Reading the interface between a nanobody and a DUF2007 protein

The binder covers a patch where a strand lies beside a helix, mixing hydrophobic side chains with lysines. Its target is a DUF2007 domain-containing protein from Bacteroidota.

Target: MKDWTIVYKASISSRAEIVKGVLKDRDIEAVIVNKKDSTVHISHGQIEVLVPNDHLLKAIKIVKDDITFE

Starting nanobody: QVQLVESGGGSVQAGGSLRLSCAASGQSFRIDLYGWFRQAPGKEREGVAALTTDLGSAYYADSVKGRFTVSLDNAKNTVYLQMNSLKPEDTALYYCAALRFGGNDDDDHNSHDYWGQGTQVTVSA

Every structure and binding outcome here is computed, with no measurement behind it. Numbering is sequential along each chain, not by antibody convention. Changes are always to the binder, and each trial is compared with the reference, the best design so far.

Q: CDR3's S111 grazes target Y8, and D113 forms a salt bridge with target K64. Hypothetically, would S111Y and D113E make binding worse or better?

A: Worse, by prediction. No reliable pose emerges. Glutamate keeps the charge, so extra length or the tyrosine's bulk may be responsible.

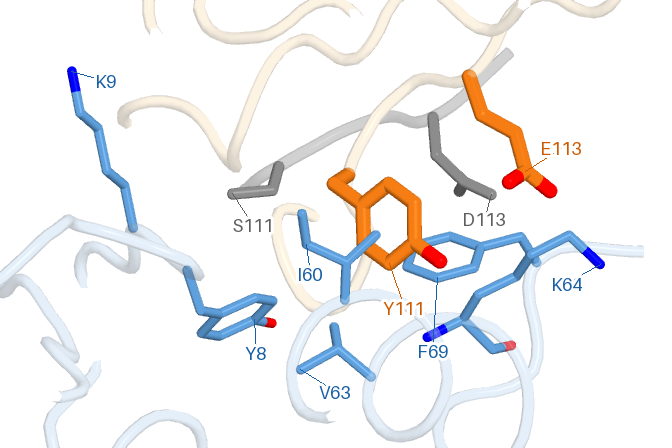
S111Y and D113E near target Y8 and K64, with old side chains gray, new ones orange and target residues blue. Only one of the repeated predictions is pictured each time, with dashes for its possible hydrogen bonds; a bond that most other predictions lack is treated as absent in the text.

Q: In CDR3, L99 rests against target I60, while G103 has no stable contact. Can you tell whether L99I and G103R damage the modelled interface?

A: Yes, binding likely suffers. The model cannot place the binder confidently. Isoleucine branches nearer the backbone and may fit less well, though G103R could equally be the cause.

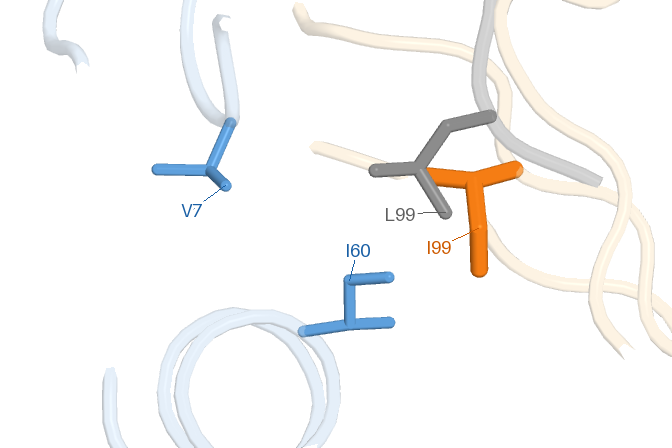
L99I near target V7 and I60.

Q: F101 lies against target I6, V7 and K9. N104 brushes target S43, G45 and Q46, while N110 and S111 skim target Y8. With F101W, N104Q, N110F and S111G, is predicted affinity gained or lost?

A: It is lost, and the pose is uncertain. Two larger rings might crowd the target's strand, but the four changes cannot be separated.

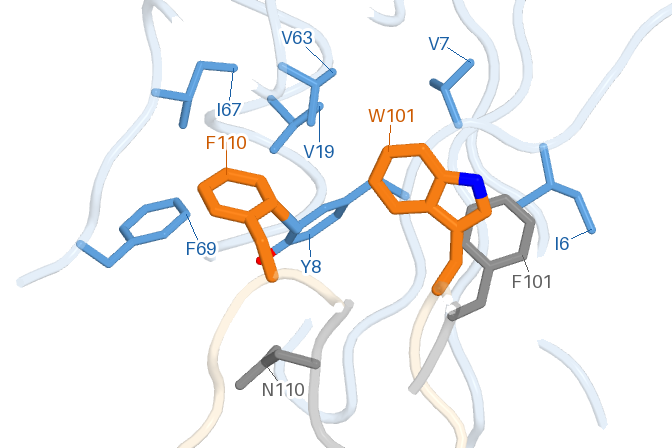
F101W and N110F near target I6, V7 and Y8.

Q: G102 and N110 lightly touch target K9, and D108 has no lasting partner. Do G102L, D108L and N110T compromise modelled recognition?

A: No, predicted recognition is about the same, and the reference stays. In a shifted pose, L102 meets target Y8 and forms a backbone hydrogen bond with target K9, while L108 and T110 hold nothing. Extra contacts need not bring a gain.

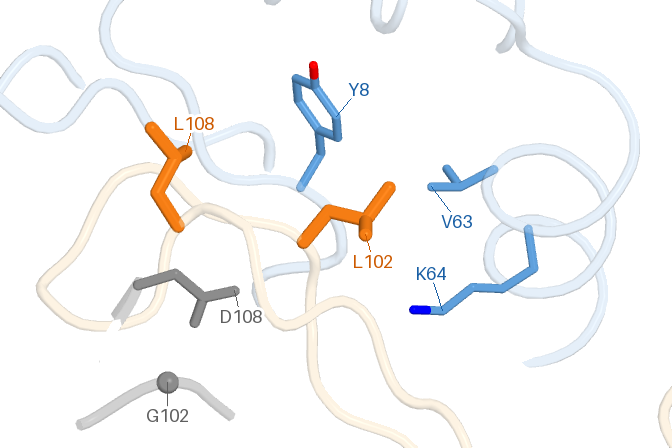
G102L and D108L with target Y8, V63 and K64.

Q: Neither R30 in CDR1 nor S57 in CDR2 steadily touches the target. Do R30S and S57R reduce predicted binding?

A: No, they increase it, and this becomes the reference. Neither new residue makes a stable contact, but the pose shifts. Framework E44 gains a salt bridge with target K61, L99 meets target K64, and R100 gains a backbone hydrogen bond to that lysine. The benefit appears indirect.

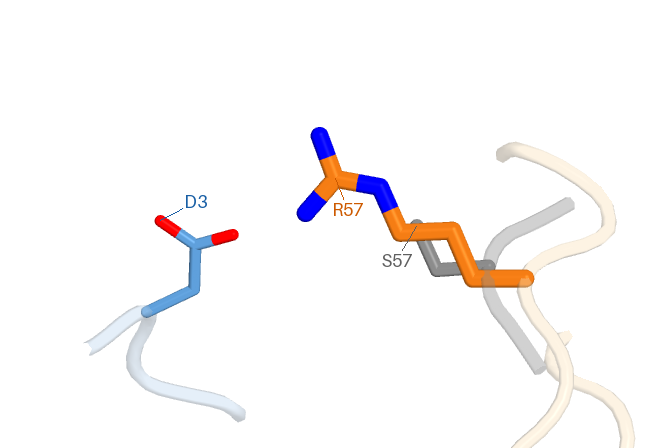
S57R with target D3.

Q: L99 now leans on target K64, and G102 grazes target K9. Hypothetically, would L99V and G102D make binding worse or better?

A: Worse, the model predicts, with no dependable pose. Valine may be too short to reach the helix, or aspartate may restrict the loop.

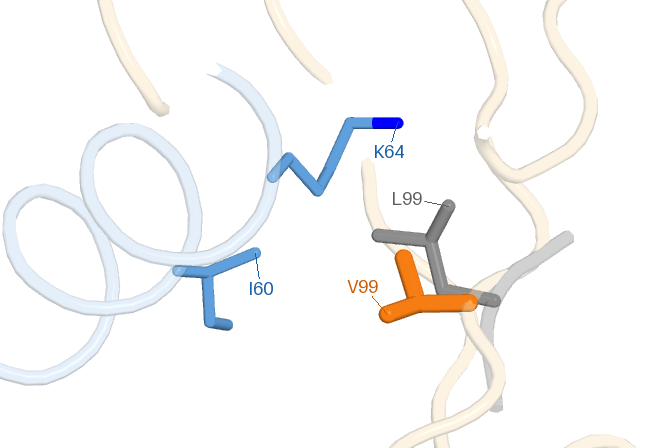
L99V near target I60 and K64.

Q: A58 has no stable contact. F101 lies against target I6, V7 and I60, its backbone bonded to target K9, and D113 pairs with target K64. Would A58T, F101S and D113Q damage the modelled interface?

A: No, binding likely benefits greatly, and all three carry forward. T58 stays unengaged, while S101 and Q113 make only faint contacts. As the binder shifts, L33, F37 and L99 settle against target L56, L57 and I60, respectively. This hydrophobic fit may outweigh the lost ring and salt bridge.

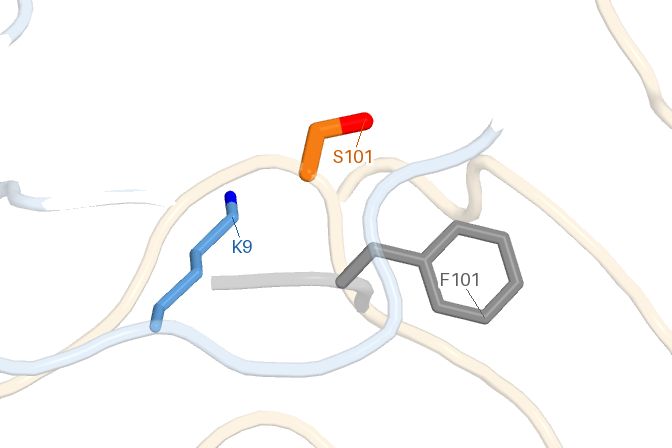
F101S with target K9.

Q: A50 brushes target L57, and G103 skims target K9, G45 and Q46. With A50P and G103Y, is predicted affinity gained or lost?

A: Much is lost, and no trustworthy pose remains. Proline may distort the binder's strand, and tyrosine may hamper CDR3.

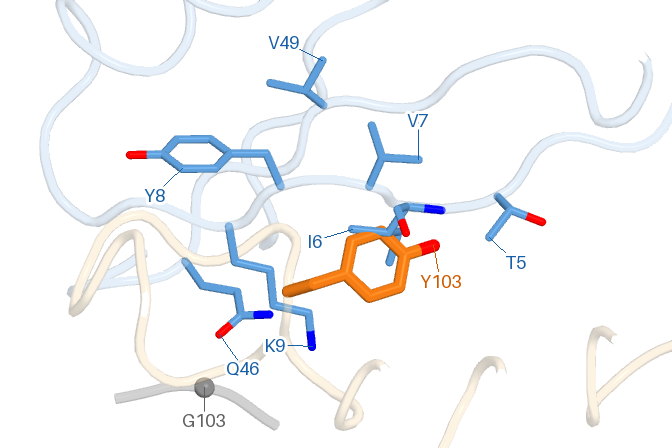
A50P's companion change, G103Y, near target K9 and Q46.

Q: L33 contacts target L56, H112 covers target I6, V7 and K9, Q113 grazes the target's helix, and D107 is unengaged. Do L33I, D107P, H112V and Q113T compromise modelled recognition?

A: Yes, severely, leaving the placement uncertain. Losing histidine's strand contacts or stiffening the loop with proline could explain it.

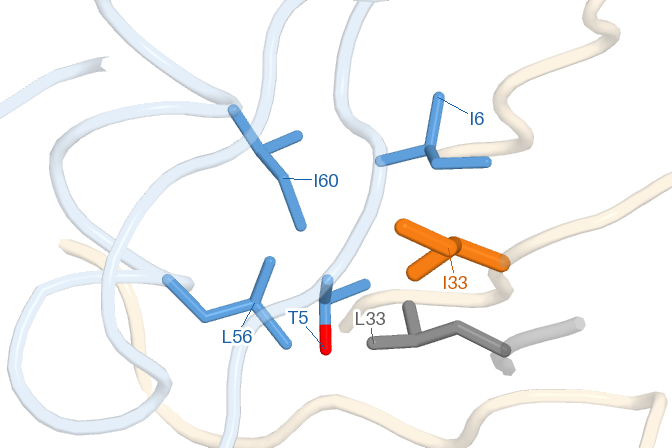
L33I near target L56 and I60.

Q: S101 and G102 lightly touch target K9, while N110 skims target Y8, V63 and K64. Do S101L, G102A and N110D reduce predicted binding?

A: Yes, sharply. Yet in the shifted pose, L101 meets target I6 and Y8, and D110 gains hydrogen bonds and a salt bridge with target R15. Binder R45 loses its salt bridge with target D65 and approaches the like-charged target K64, which may offset those gains.

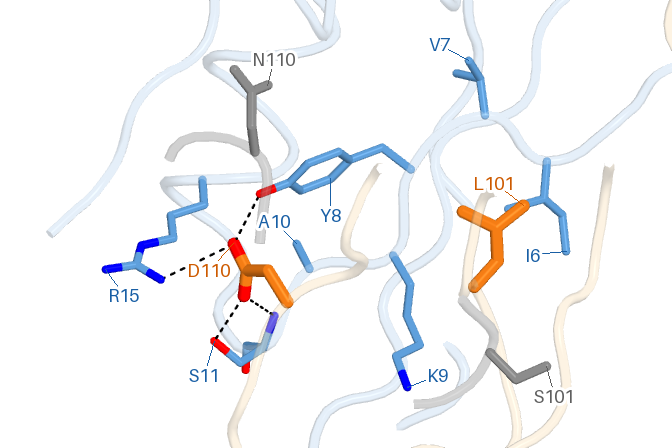
N110D and S101L near target I6, Y8 and R15.

Q: L99 rests against target I60, G102 grazes target K9, and D107 has no partner. Hypothetically, would L99E, G102T and D107S make binding worse or better?

A: Far worse, by prediction, with no convincing pose. A charge against hydrophobic target I60 is a plausible cost, though it is not tested alone.

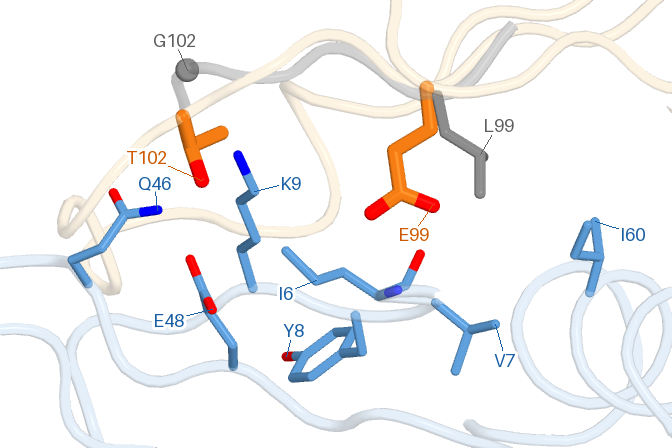
L99E and G102T near target K9 and I60.

Q: L33 contacts target L56, while N110 and Q113 both brush target V63 and K64. Can you tell whether L33I, N110D and Q113D damage the modelled interface?

A: Yes, binding likely suffers badly. The pose shifts, I33 moves to target I60, and D110 holds nothing. D113 only grazes target K64, without its former salt bridge. Losing F37's contact with target L57 and E44's bridge to target K61 may explain the drop.

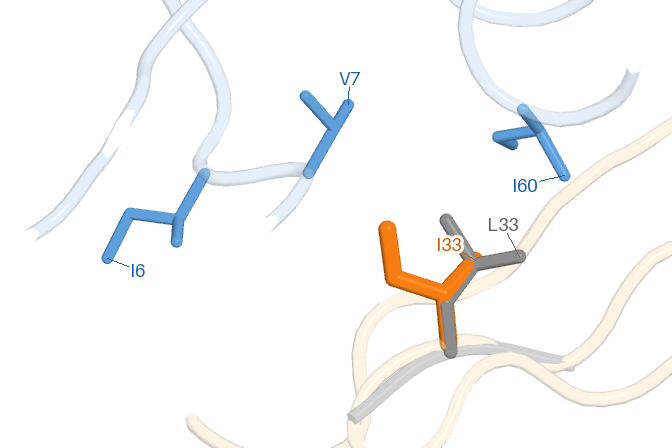
L33I near target I6, V7 and I60.

Q: D107 is unengaged, H112 lies along the target's strand, and Q113 skims its helix. With D107P, H112K and Q113T, is predicted affinity gained or lost?

A: A great deal is lost, and the pose is unresolved. Lysine might repel target K9, but D107P and Q113T, shared with an earlier loss, are also suspects.

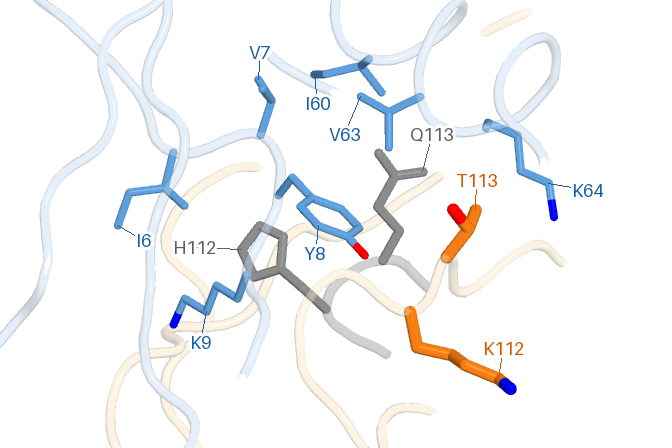
Q113T and H112K near target K9, I60 and K64.

Q: D32 and S111 lack stable contacts, H109 brushes target R15 and F69, and N110 grazes target Y8. Do D32V, H109R, N110W and S111F compromise modelled recognition?

A: Yes, heavily, and no reliable pose is found. Three consecutive large side chains may overcrowd CDR3.

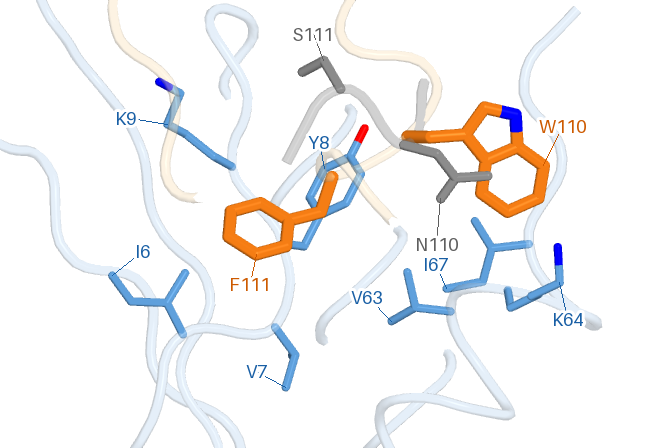
N110W and S111F near target Y8, V63 and K64.

Q: S101 grazes target K9, N110 skims target Y8, and H112 covers target I6, V7 and K9. Do S101N, N110V and H112E reduce predicted binding?

A: Yes, they reduce it. N101 reaches target I6, but V110 holds nothing and E112 merely brushes target K9. Glutamate seems a poor substitute for histidine's packing.

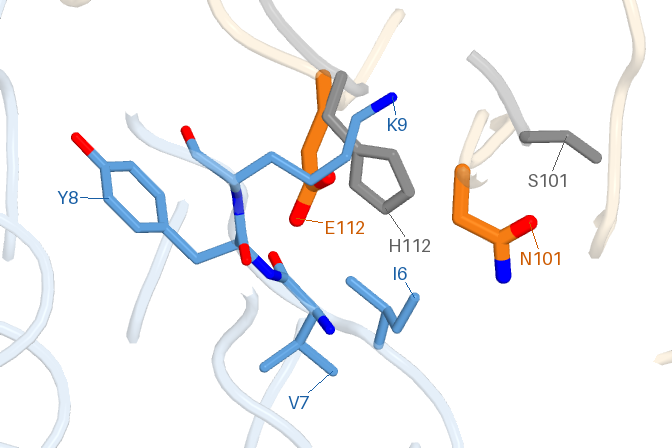
H112E and S101N near target I6, V7 and K9.

Q: L33 contacts target L56, and Y59 hydrogen-bonds to target N53. S101 grazes target K9, and H109 brushes target R15 and F69. Hypothetically, would L33I, Y59E, S101L and H109G make binding worse or better?

A: Better, by prediction, and this becomes the reference. I33 touches only lightly, and E59 stays against target N53 without the hydrogen bond. In the shifted pose, L101 spans target I6 through K9, G109's backbone bonds to target Q46, and N110 bonds to target S11. L33I and S101L also appear in losing trials, so the combination probably matters, perhaps through glycine's flexibility.

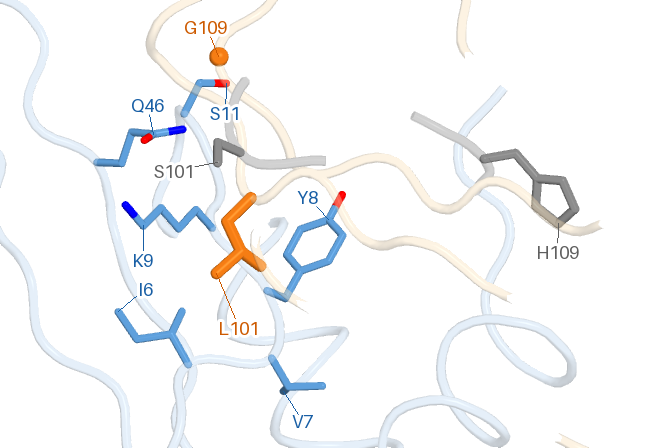
S101L and H109G near target I6, Y8 and Q46.

Q: E59 contacts target N53, and G103 grazes target Q46. S111 rests against target Y8 and hydrogen-bonds to target K9's backbone. Would E59P, G103Y and S111Y damage the modelled interface?

A: Yes, binding likely suffers greatly. P59 adds contact with target L56 and Y111 with target V63, but the bonds from position 111 to target K9 and from G109 to target Q46 vanish. Tyrosine's bulk probably disturbs this close backbone pairing.

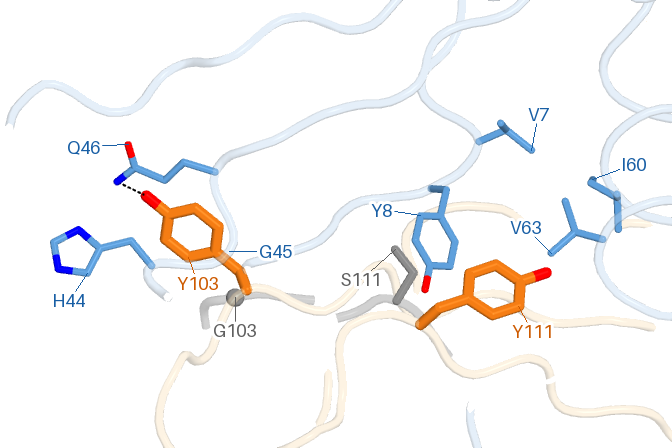
S111Y and G103Y near target Y8, Q46 and V63.

Q: I33 brushes target L56 and I60, L101 spans the target's strand, G102 grazes target K9, and G109 bonds to target Q46. With I33L, L101Y, G102Q and G109K, is predicted affinity gained or lost?

A: Much is lost. L33 sits closer to the helix and K109 bonds to target H44, but Y101 gives up target V7 and Y8, and N110 loses a bond to target S11. The larger side chains may unseat the loop.

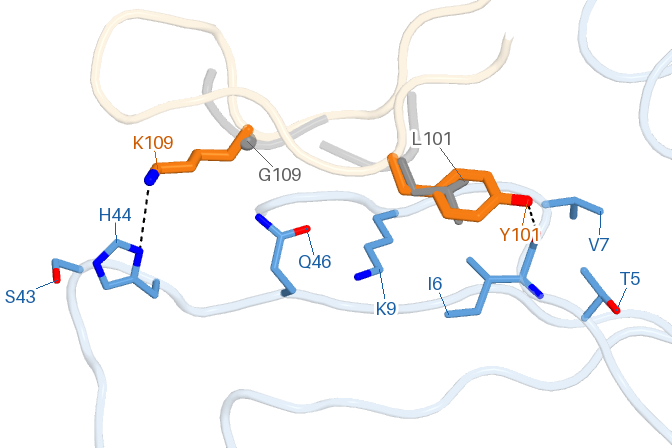
L101Y and G109K near target I6, K9 and H44.

Q: A50 contacts target L57, E59 meets target N53, G103 grazes target Q46, and G109 bonds to it. Do A50G, E59R, G103Q and G109V compromise modelled recognition?

A: Yes, markedly. R59 reaches target D54 and L57, but G50 retains little contact. V109 meets target S11, and the bond to target Q46 disappears, along with one from N110 to target S11. Again, replacing G109 may disrupt the loop's fit.

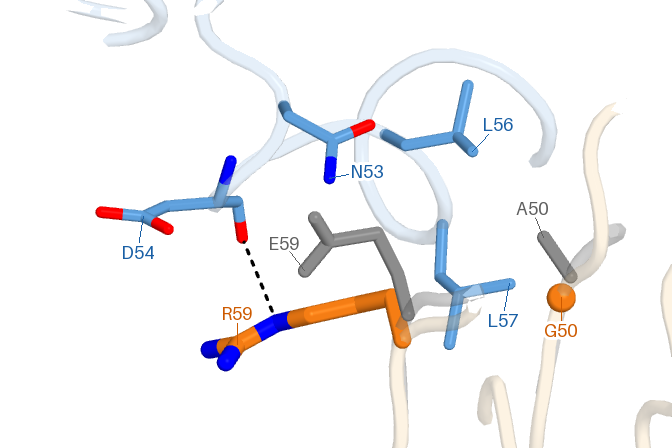
E59R and A50G near target N53, D54 and L57.

The best design overall carries R30S, L33I, S57R, A58T, Y59E, F101L, H109G and D113Q. Its predicted binding is far better than the start's, with moderate confidence in the interface.

Final nanobody: QVQLVESGGGSVQAGGSLRLSCAASGQSFSIDIYGWFRQAPGKEREGVAALTTDLGRTEYADSVKGRFTVSLDNAKNTVYLQMNSLKPEDTALYYCAALRLGGNDDDDGNSHQYWGQGTQVTVSA

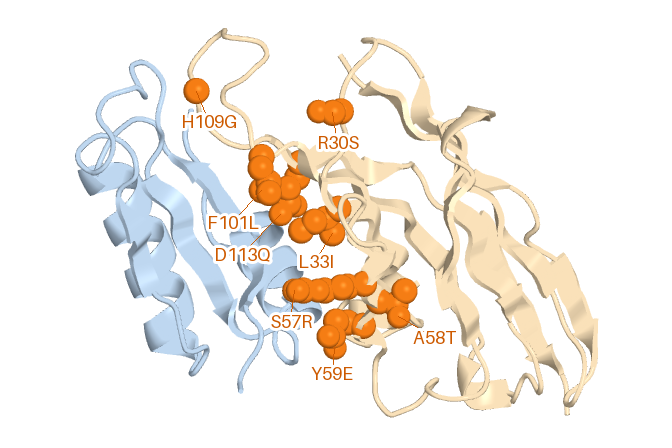
The final complex, with the target pale blue, the binder pale orange and side chains differing from the start as orange spheres.

The predictions favor hydrophobic cover for the target's helix, with binder F37, A50 and L99 around target L57 and I60. Binder E44 offers an acid to target K61, while W115 and neutral Q113 flank target K64. Along the target's strand, they favor leucine at binder position 101 and a compact G109, N110, S111 segment that hydrogen-bonds to target Q46, S11 and K9.

They disfavor bulky rings at binder positions 110 and 111, new prolines, replacing L99, G103 or H112, and bringing binder R45 near target K64. Because every trial combines changes, these preferences are inferences rather than single-residue verdicts.